# Tuning a nanobody against the enamine deaminase RidA

The target is RidA from Albimonas, a member of the YjgF/YER057c/UK114 family that clears away reactive enamine intermediates. The binder is a 118-residue nanobody.

Target sequence: MKRTPVNPLDWSAALPMSQGELIEGASRRLRIAGQGELWEDPDDPAGLGVGCPGDMARQLEAALSNVDAVLSAAGMARRHLVQVRLLTTDMRALLAEADAYAAWIAEAGVAPPLTLIGVAALVHPDLMVMVEAEAEA

Starting nanobody: QVQLVEYGGGSVQAGGYLRLSCVASGSSSPLDYMGWYRQAPGKERELVASISDEGKTYYADSVKGRFTISRDNAKNTVYLQMNSLKPEDTAVYYCAAVDSSSKPRKYWGQGTQVTVSS

The site is mostly loop: the target's Trp39 to Asp41, Gly49 to Asp55, and Asp126, with Ala57, Arg58 and Arg92 on helices. Numbering runs sequentially along each chain and follows no antibody scheme.

Every structure and outcome here reflects a computer model's view of the interface, not a lab measurement. Each variant is built from and compared with the best design so far, called the parent. Substitutions are always in the nanobody.

## 1. Tyrosine 58 to leucine

Against the parent, this variant likely loses on binding by a wide margin. Tyr58, in CDR2, rests against the target's Gly54 and Met128. With leucine, the model cannot place the nanobody reliably. A branched side chain may be a poor stand-in for a flat ring lying over glycine.

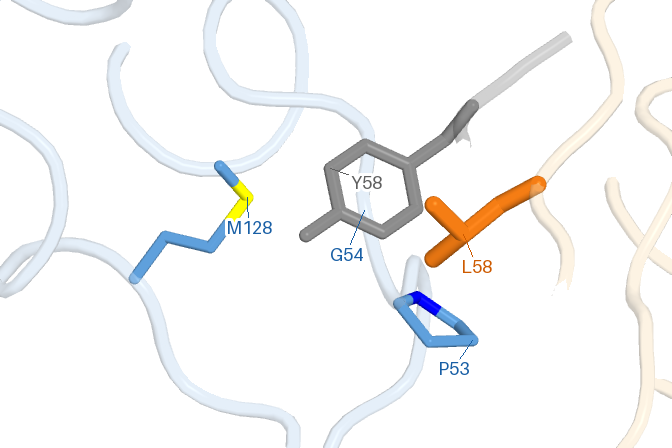
Tyrosine 58 to leucine near the target's Pro53, Gly54 and Met128, with the old side chain gray, the new one orange and target residues blue. Here and below, any dashes link polar atoms that lie close in one sampled model; the text counts only contacts that most of the models share.

## 2. Tyrosine 58 to phenylalanine

The predicted outcome is a large improvement. Phe58 keeps the contact with the target's Gly54 and trades Met128 for Asp55. Elsewhere, the nanobody's Tyr33 stops touching Gly51, and its Lys56 packs less against Asp55. The position seems to suit a ring without a hydroxyl, though these contacts hardly explain so large a gain. This variant becomes the parent.

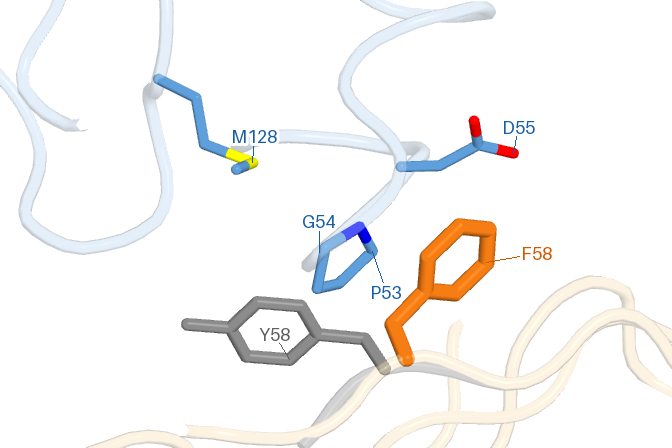
Tyrosine 58 to phenylalanine beside the target's Gly54, Asp55 and Met128.

## 3. Valine 98 to asparagine, serine 100 to leucine, proline 104 to tyrosine

This variant is expected to bind better than the parent. All three positions lie in CDR3. Val98 leans on the target's Gly51 and Pro53, whereas Asn98 hydrogen bonds to the backbone of Val50 and Gly51. Leu100 reaches Trp39 and Gly51, where serine has no lasting contact.

The nanobody's Tyr104 keeps proline's contacts with Trp39 and Gly51, adds Asp41, Gly49 and Val50, and hydrogen bonds to the Val50 backbone. A glycine-rich loop leaves its backbone accessible, which plausibly suits these polar groups. The credit cannot be divided here, and all three substitutions carry forward.

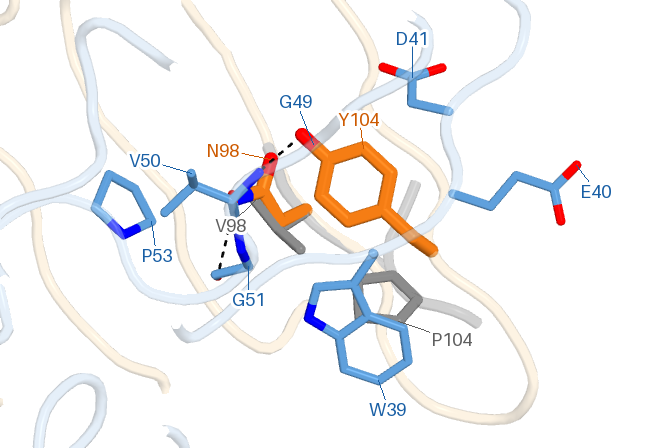
Proline 104 to tyrosine and valine 98 to asparagine, with the target's Trp39, Asp41, Val50 and Gly51.

## 4. Tyrosine 33 to aspartate, phenylalanine 58 to tyrosine, asparagine 98 to proline

Predicted binding is far weaker, and no dependable pose emerges. In the parent, Tyr33 of CDR1 covers the target's Cys52, Pro53 and Asp55 and hydrogen bonds to Asp55, which an aspartate could repel. Proline cannot donate the hydrogen bonds that Asn98 makes, and position 58 regains its less favored hydroxyl. Any of these could contribute, and none is kept.

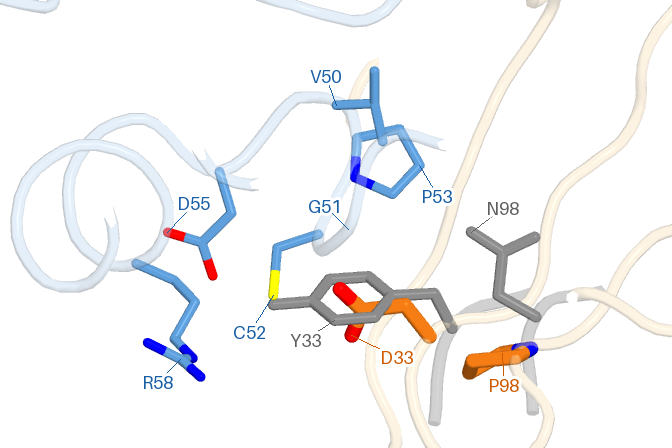
Tyrosine 33 to aspartate and asparagine 98 to proline along the target's Val50 to Pro53 and Asp55.

## 5. Lysine 106 to arginine

With arginine in place, the binder appears to roughly match the parent in the model. Either residue at this CDR3 position forms a salt bridge with the target's Asp126, suggesting that charge matters more than shape. Lysine stays.

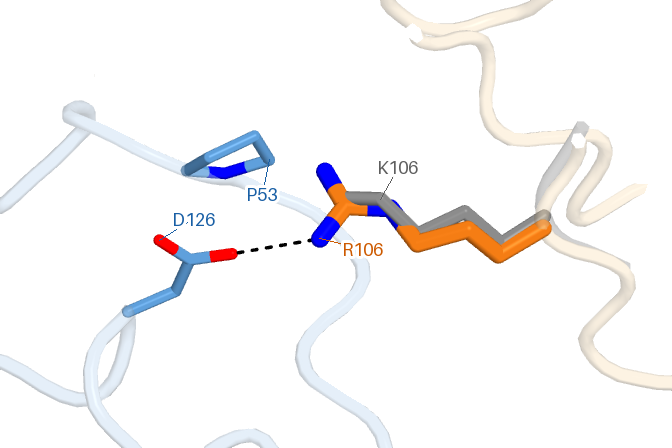
Lysine 106 to arginine, with the target's Pro53 and Asp126.

## 6. Asparagine 98 to histidine

This variant likely ties with the parent on predicted binding. His98 retains the hydrogen bond to the target's Val50 backbone and gives up the one to Gly51, resting against Gly51 and Pro53 instead. The added packing may offset the lost bond. Asparagine stays.

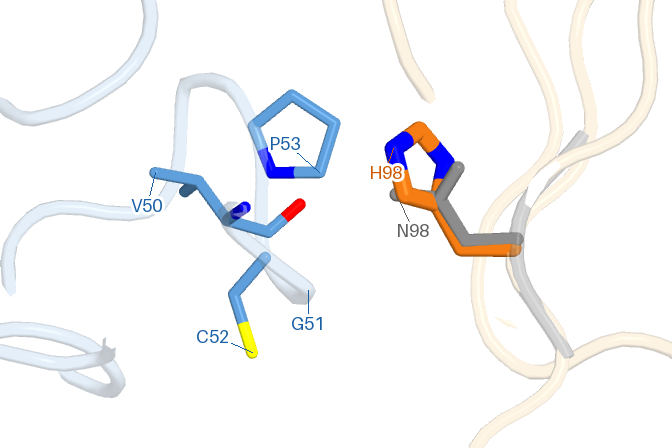
Asparagine 98 to histidine next to the target's Val50, Gly51 and Pro53.

## 7. Serine 102 to glycine

The computed outcome is an improvement. Ser102, in CDR3, has no consistent contact, and glycine only grazes the target's Trp39. Farther away, the nanobody's Ser50 gains packing against Pro53. Direct contact explains little, but glycine's flexibility may help CDR3 settle. This variant becomes the parent.

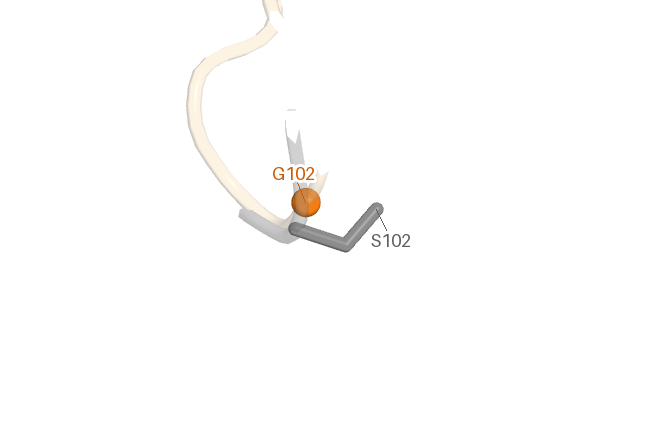
Serine 102 to glycine, with no target residue near enough to draw.

## 8. Tyrosine 104 to proline

This variant is predicted to be far less able to bind. Of tyrosine's broad footprint on the target, proline retains only Trp39, and the hydrogen bond to Val50 disappears. The nanobody's Leu100 also loses Trp39, and its Phe58 loses Asp55. This lone reversal suggests that Tyr104 anchors the current interface, and it stays.

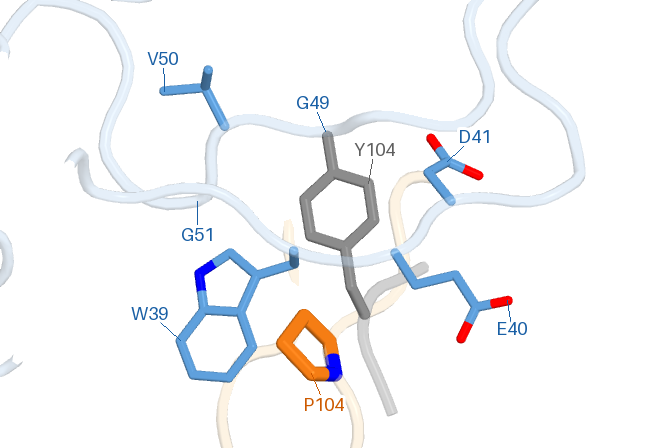
Tyrosine 104 to proline, facing the target's Trp39, Asp41 and Gly49 to Gly51.

## 9. Glycine 102 to tryptophan

Modelled binding is much weaker. Tryptophan gives up glycine's light touch on the target's Trp39 and finds no stable partner. The nanobody's Asn98 and Tyr104 both lose their hydrogen bonds to Val50, and its Ser50 loses packing on Pro53.

New contacts with the target's Arg58, a salt bridge from Asp32 and packing from Tyr33, do not compensate. The bulky ring probably disturbs CDR3 and shifts the pose. Glycine stays.

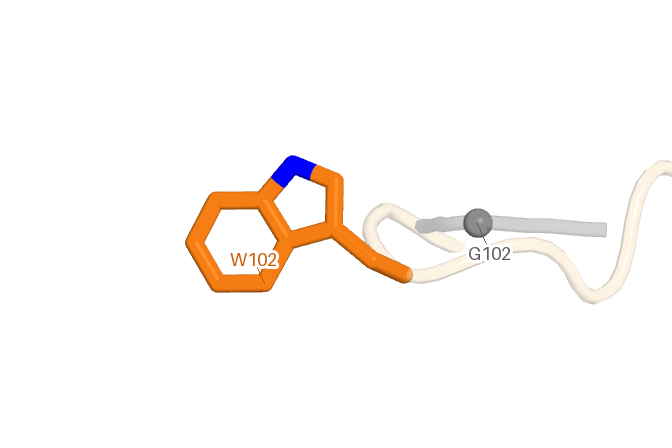
Glycine 102 to tryptophan, with no target residue within drawing range.

## 10. Serine 50 to glutamine

With glutamine in place, the binder is expected to underperform the parent. Ser50, in CDR2, both touches the target's Pro53 and hydrogen bonds to its backbone. Glutamine keeps only the packing, and the nanobody's Tyr33 loses its own contact with Pro53. The longer side chain seems to crowd this spot, and it is dropped.

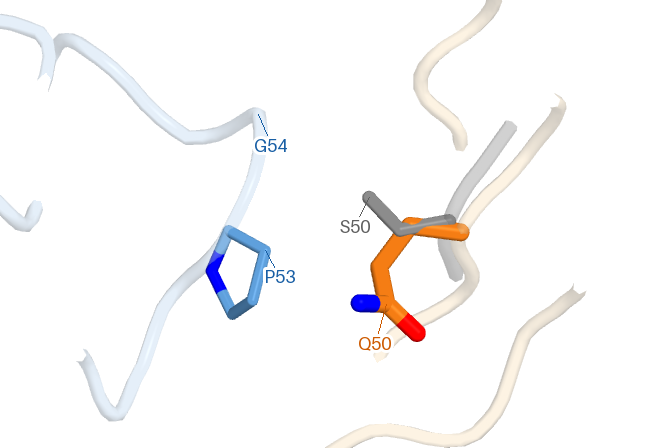
Serine 50 to glutamine beside the target's Pro53 and Gly54.

## 11. Serine 50 to glutamate

Against the parent, glutamate likely loses heavily on predicted binding. The model finds no convincing pose, so new contacts cannot be read. Glutamate is about as long as glutamine but cannot normally donate a hydrogen bond, and its charge near the target's Asp55 may add a further cost. Serine stays.

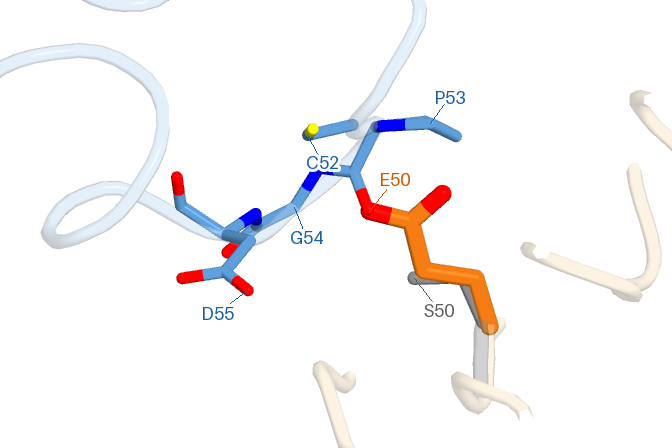
Serine 50 to glutamate, laid onto the parent's pose by the target's Cys52 to Asp55.

## 12. Serine 50 to glycine, lysine 56 to valine, tyrosine 104 to methionine

The predicted outcome is a large loss. Gly50 makes no persistent contact, and Val56 only brushes the target's Asp55, where lysine forms a salt bridge. Met104 still reaches Trp39, Asp41 and Gly49 but loses Gly51 and Val50, hydrogen bond included.

The nanobody's Lys103 gains packing and a salt bridge with Glu40, apparently too little in return. No single substitution can be blamed, and the parent stands.

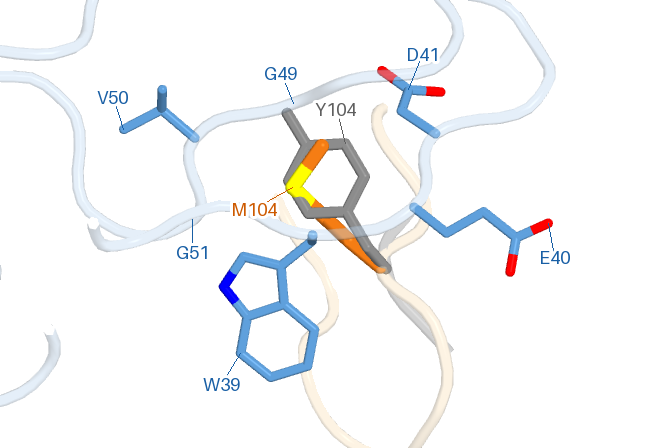
Tyrosine 104 to methionine among the target's Trp39 to Asp41 and Gly49 to Gly51.

## 13. Lysine 56 to arginine

This variant is predicted to bind about as well as the parent. Arginine preserves the CDR2 salt bridge to the target's Asp55. It also touches the target's Arg58, bringing like charges together, so packing and repulsion may cancel. Lysine stays.

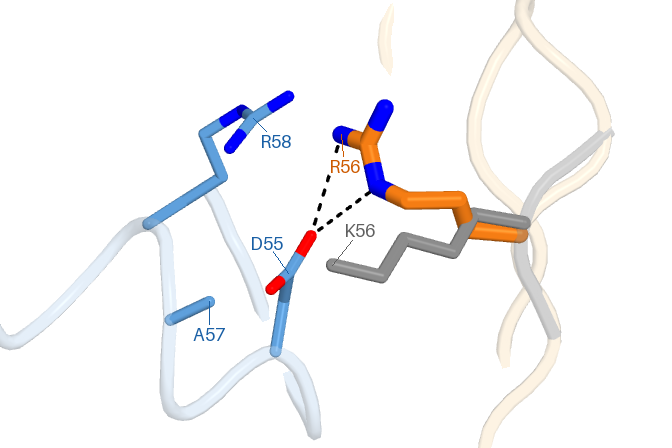
Lysine 56 to arginine near the target's Asp55, Ala57 and Arg58.

## 14. Glutamate 54 to glutamine, phenylalanine 58 to arginine, glycine 102 to leucine

Computed binding is far weaker, with no trustworthy pose. The first substitution removes the charge behind a CDR2 salt bridge to the target's Arg58. The second replaces the ring lying over the target's Gly54 and Asp55, and the third adds bulk where tryptophan fares badly. Their effects cannot be separated, and none carries forward.

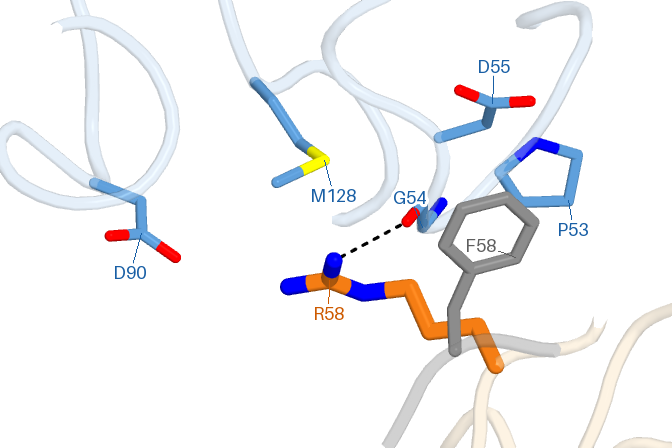
Phenylalanine 58 to arginine, with the target's Gly54, Asp55, Asp90 and Met128.

## 15. Tyrosine 33 to leucine

With leucine in place, the binder appears to fall far short of the parent in the model. Leu33 touches only the target's Pro53, losing Cys52, Asp55 and the hydrogen bond to Asp55. The nanobody's Ser50 also loses packing on Pro53. Hydrophobic bulk alone seems unable to replace tyrosine's ring and hydroxyl, so tyrosine stays.

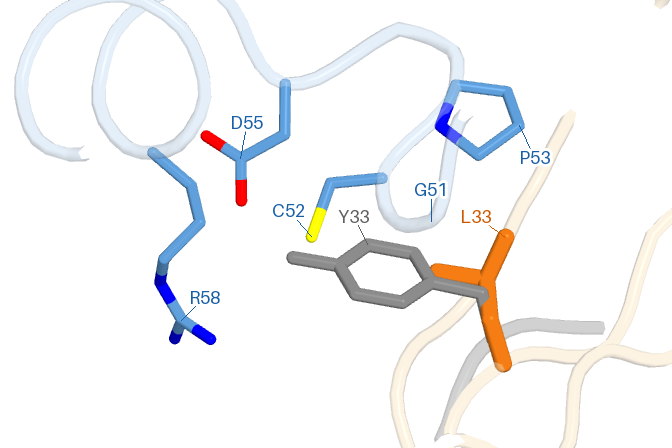
Tyrosine 33 to leucine against the target's Cys52, Pro53 and Asp55.

## What this target wants from a binder

The best design overall is variant 7, carrying Phe58, Asn98, Leu100, Gly102 and Tyr104. Its modelled interface is confident, and it is predicted to bind far better than the starting nanobody.

Final sequence: QVQLVEYGGGSVQAGGYLRLSCVASGSSSPLDYMGWYRQAPGKERELVASISDEGKTFYADSVKGRFTISRDNAKNTVYLQMNSLKPEDTAVYYCAANDLSGKYRKYWGQGTQVTVSS

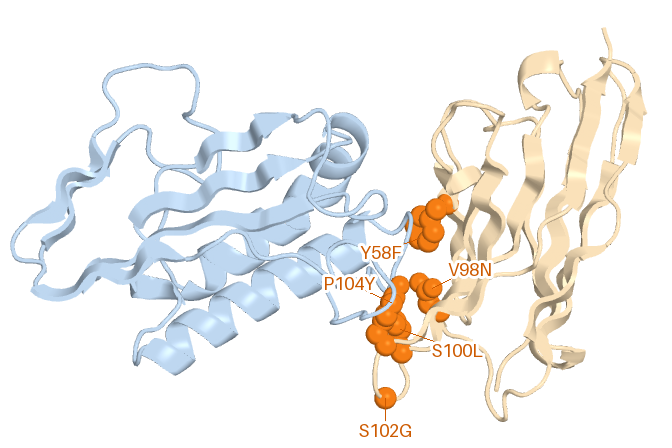
The final complex, with the target pale blue, the nanobody pale orange and side chains that differ from the start as orange spheres.

The predictions favor a binder that covers the target's Gly49 to Asp55 loop with aromatic rings and hydrogen bonds to its backbone. On the nanobody, that means tyrosine at 33 and 104, phenylalanine at 58, a small hydrogen bond donor such as serine at 50, and asparagine or histidine at 98. Glycine is preferred at 102. Leu100 adds contact with the target's Trp39, though it is never tested alone.

Around this core, lysine and arginine serve about equally at binder positions 56 and 106, opposite Asp55 and Asp126. The nanobody's Glu54 and Asp61 pair with the target's Arg58 and Arg92, while its framework Tyr37 and Leu47 meet Asp126 and Pro53. The individual worth of those four is untested.

The predictions argue against replacing the key rings with aliphatic residues, placing a long or acidic side chain at 50, or adding bulk at 102. They also give little reward for new peripheral salt bridges when the hydrogen bonds to the target's central loop are lost.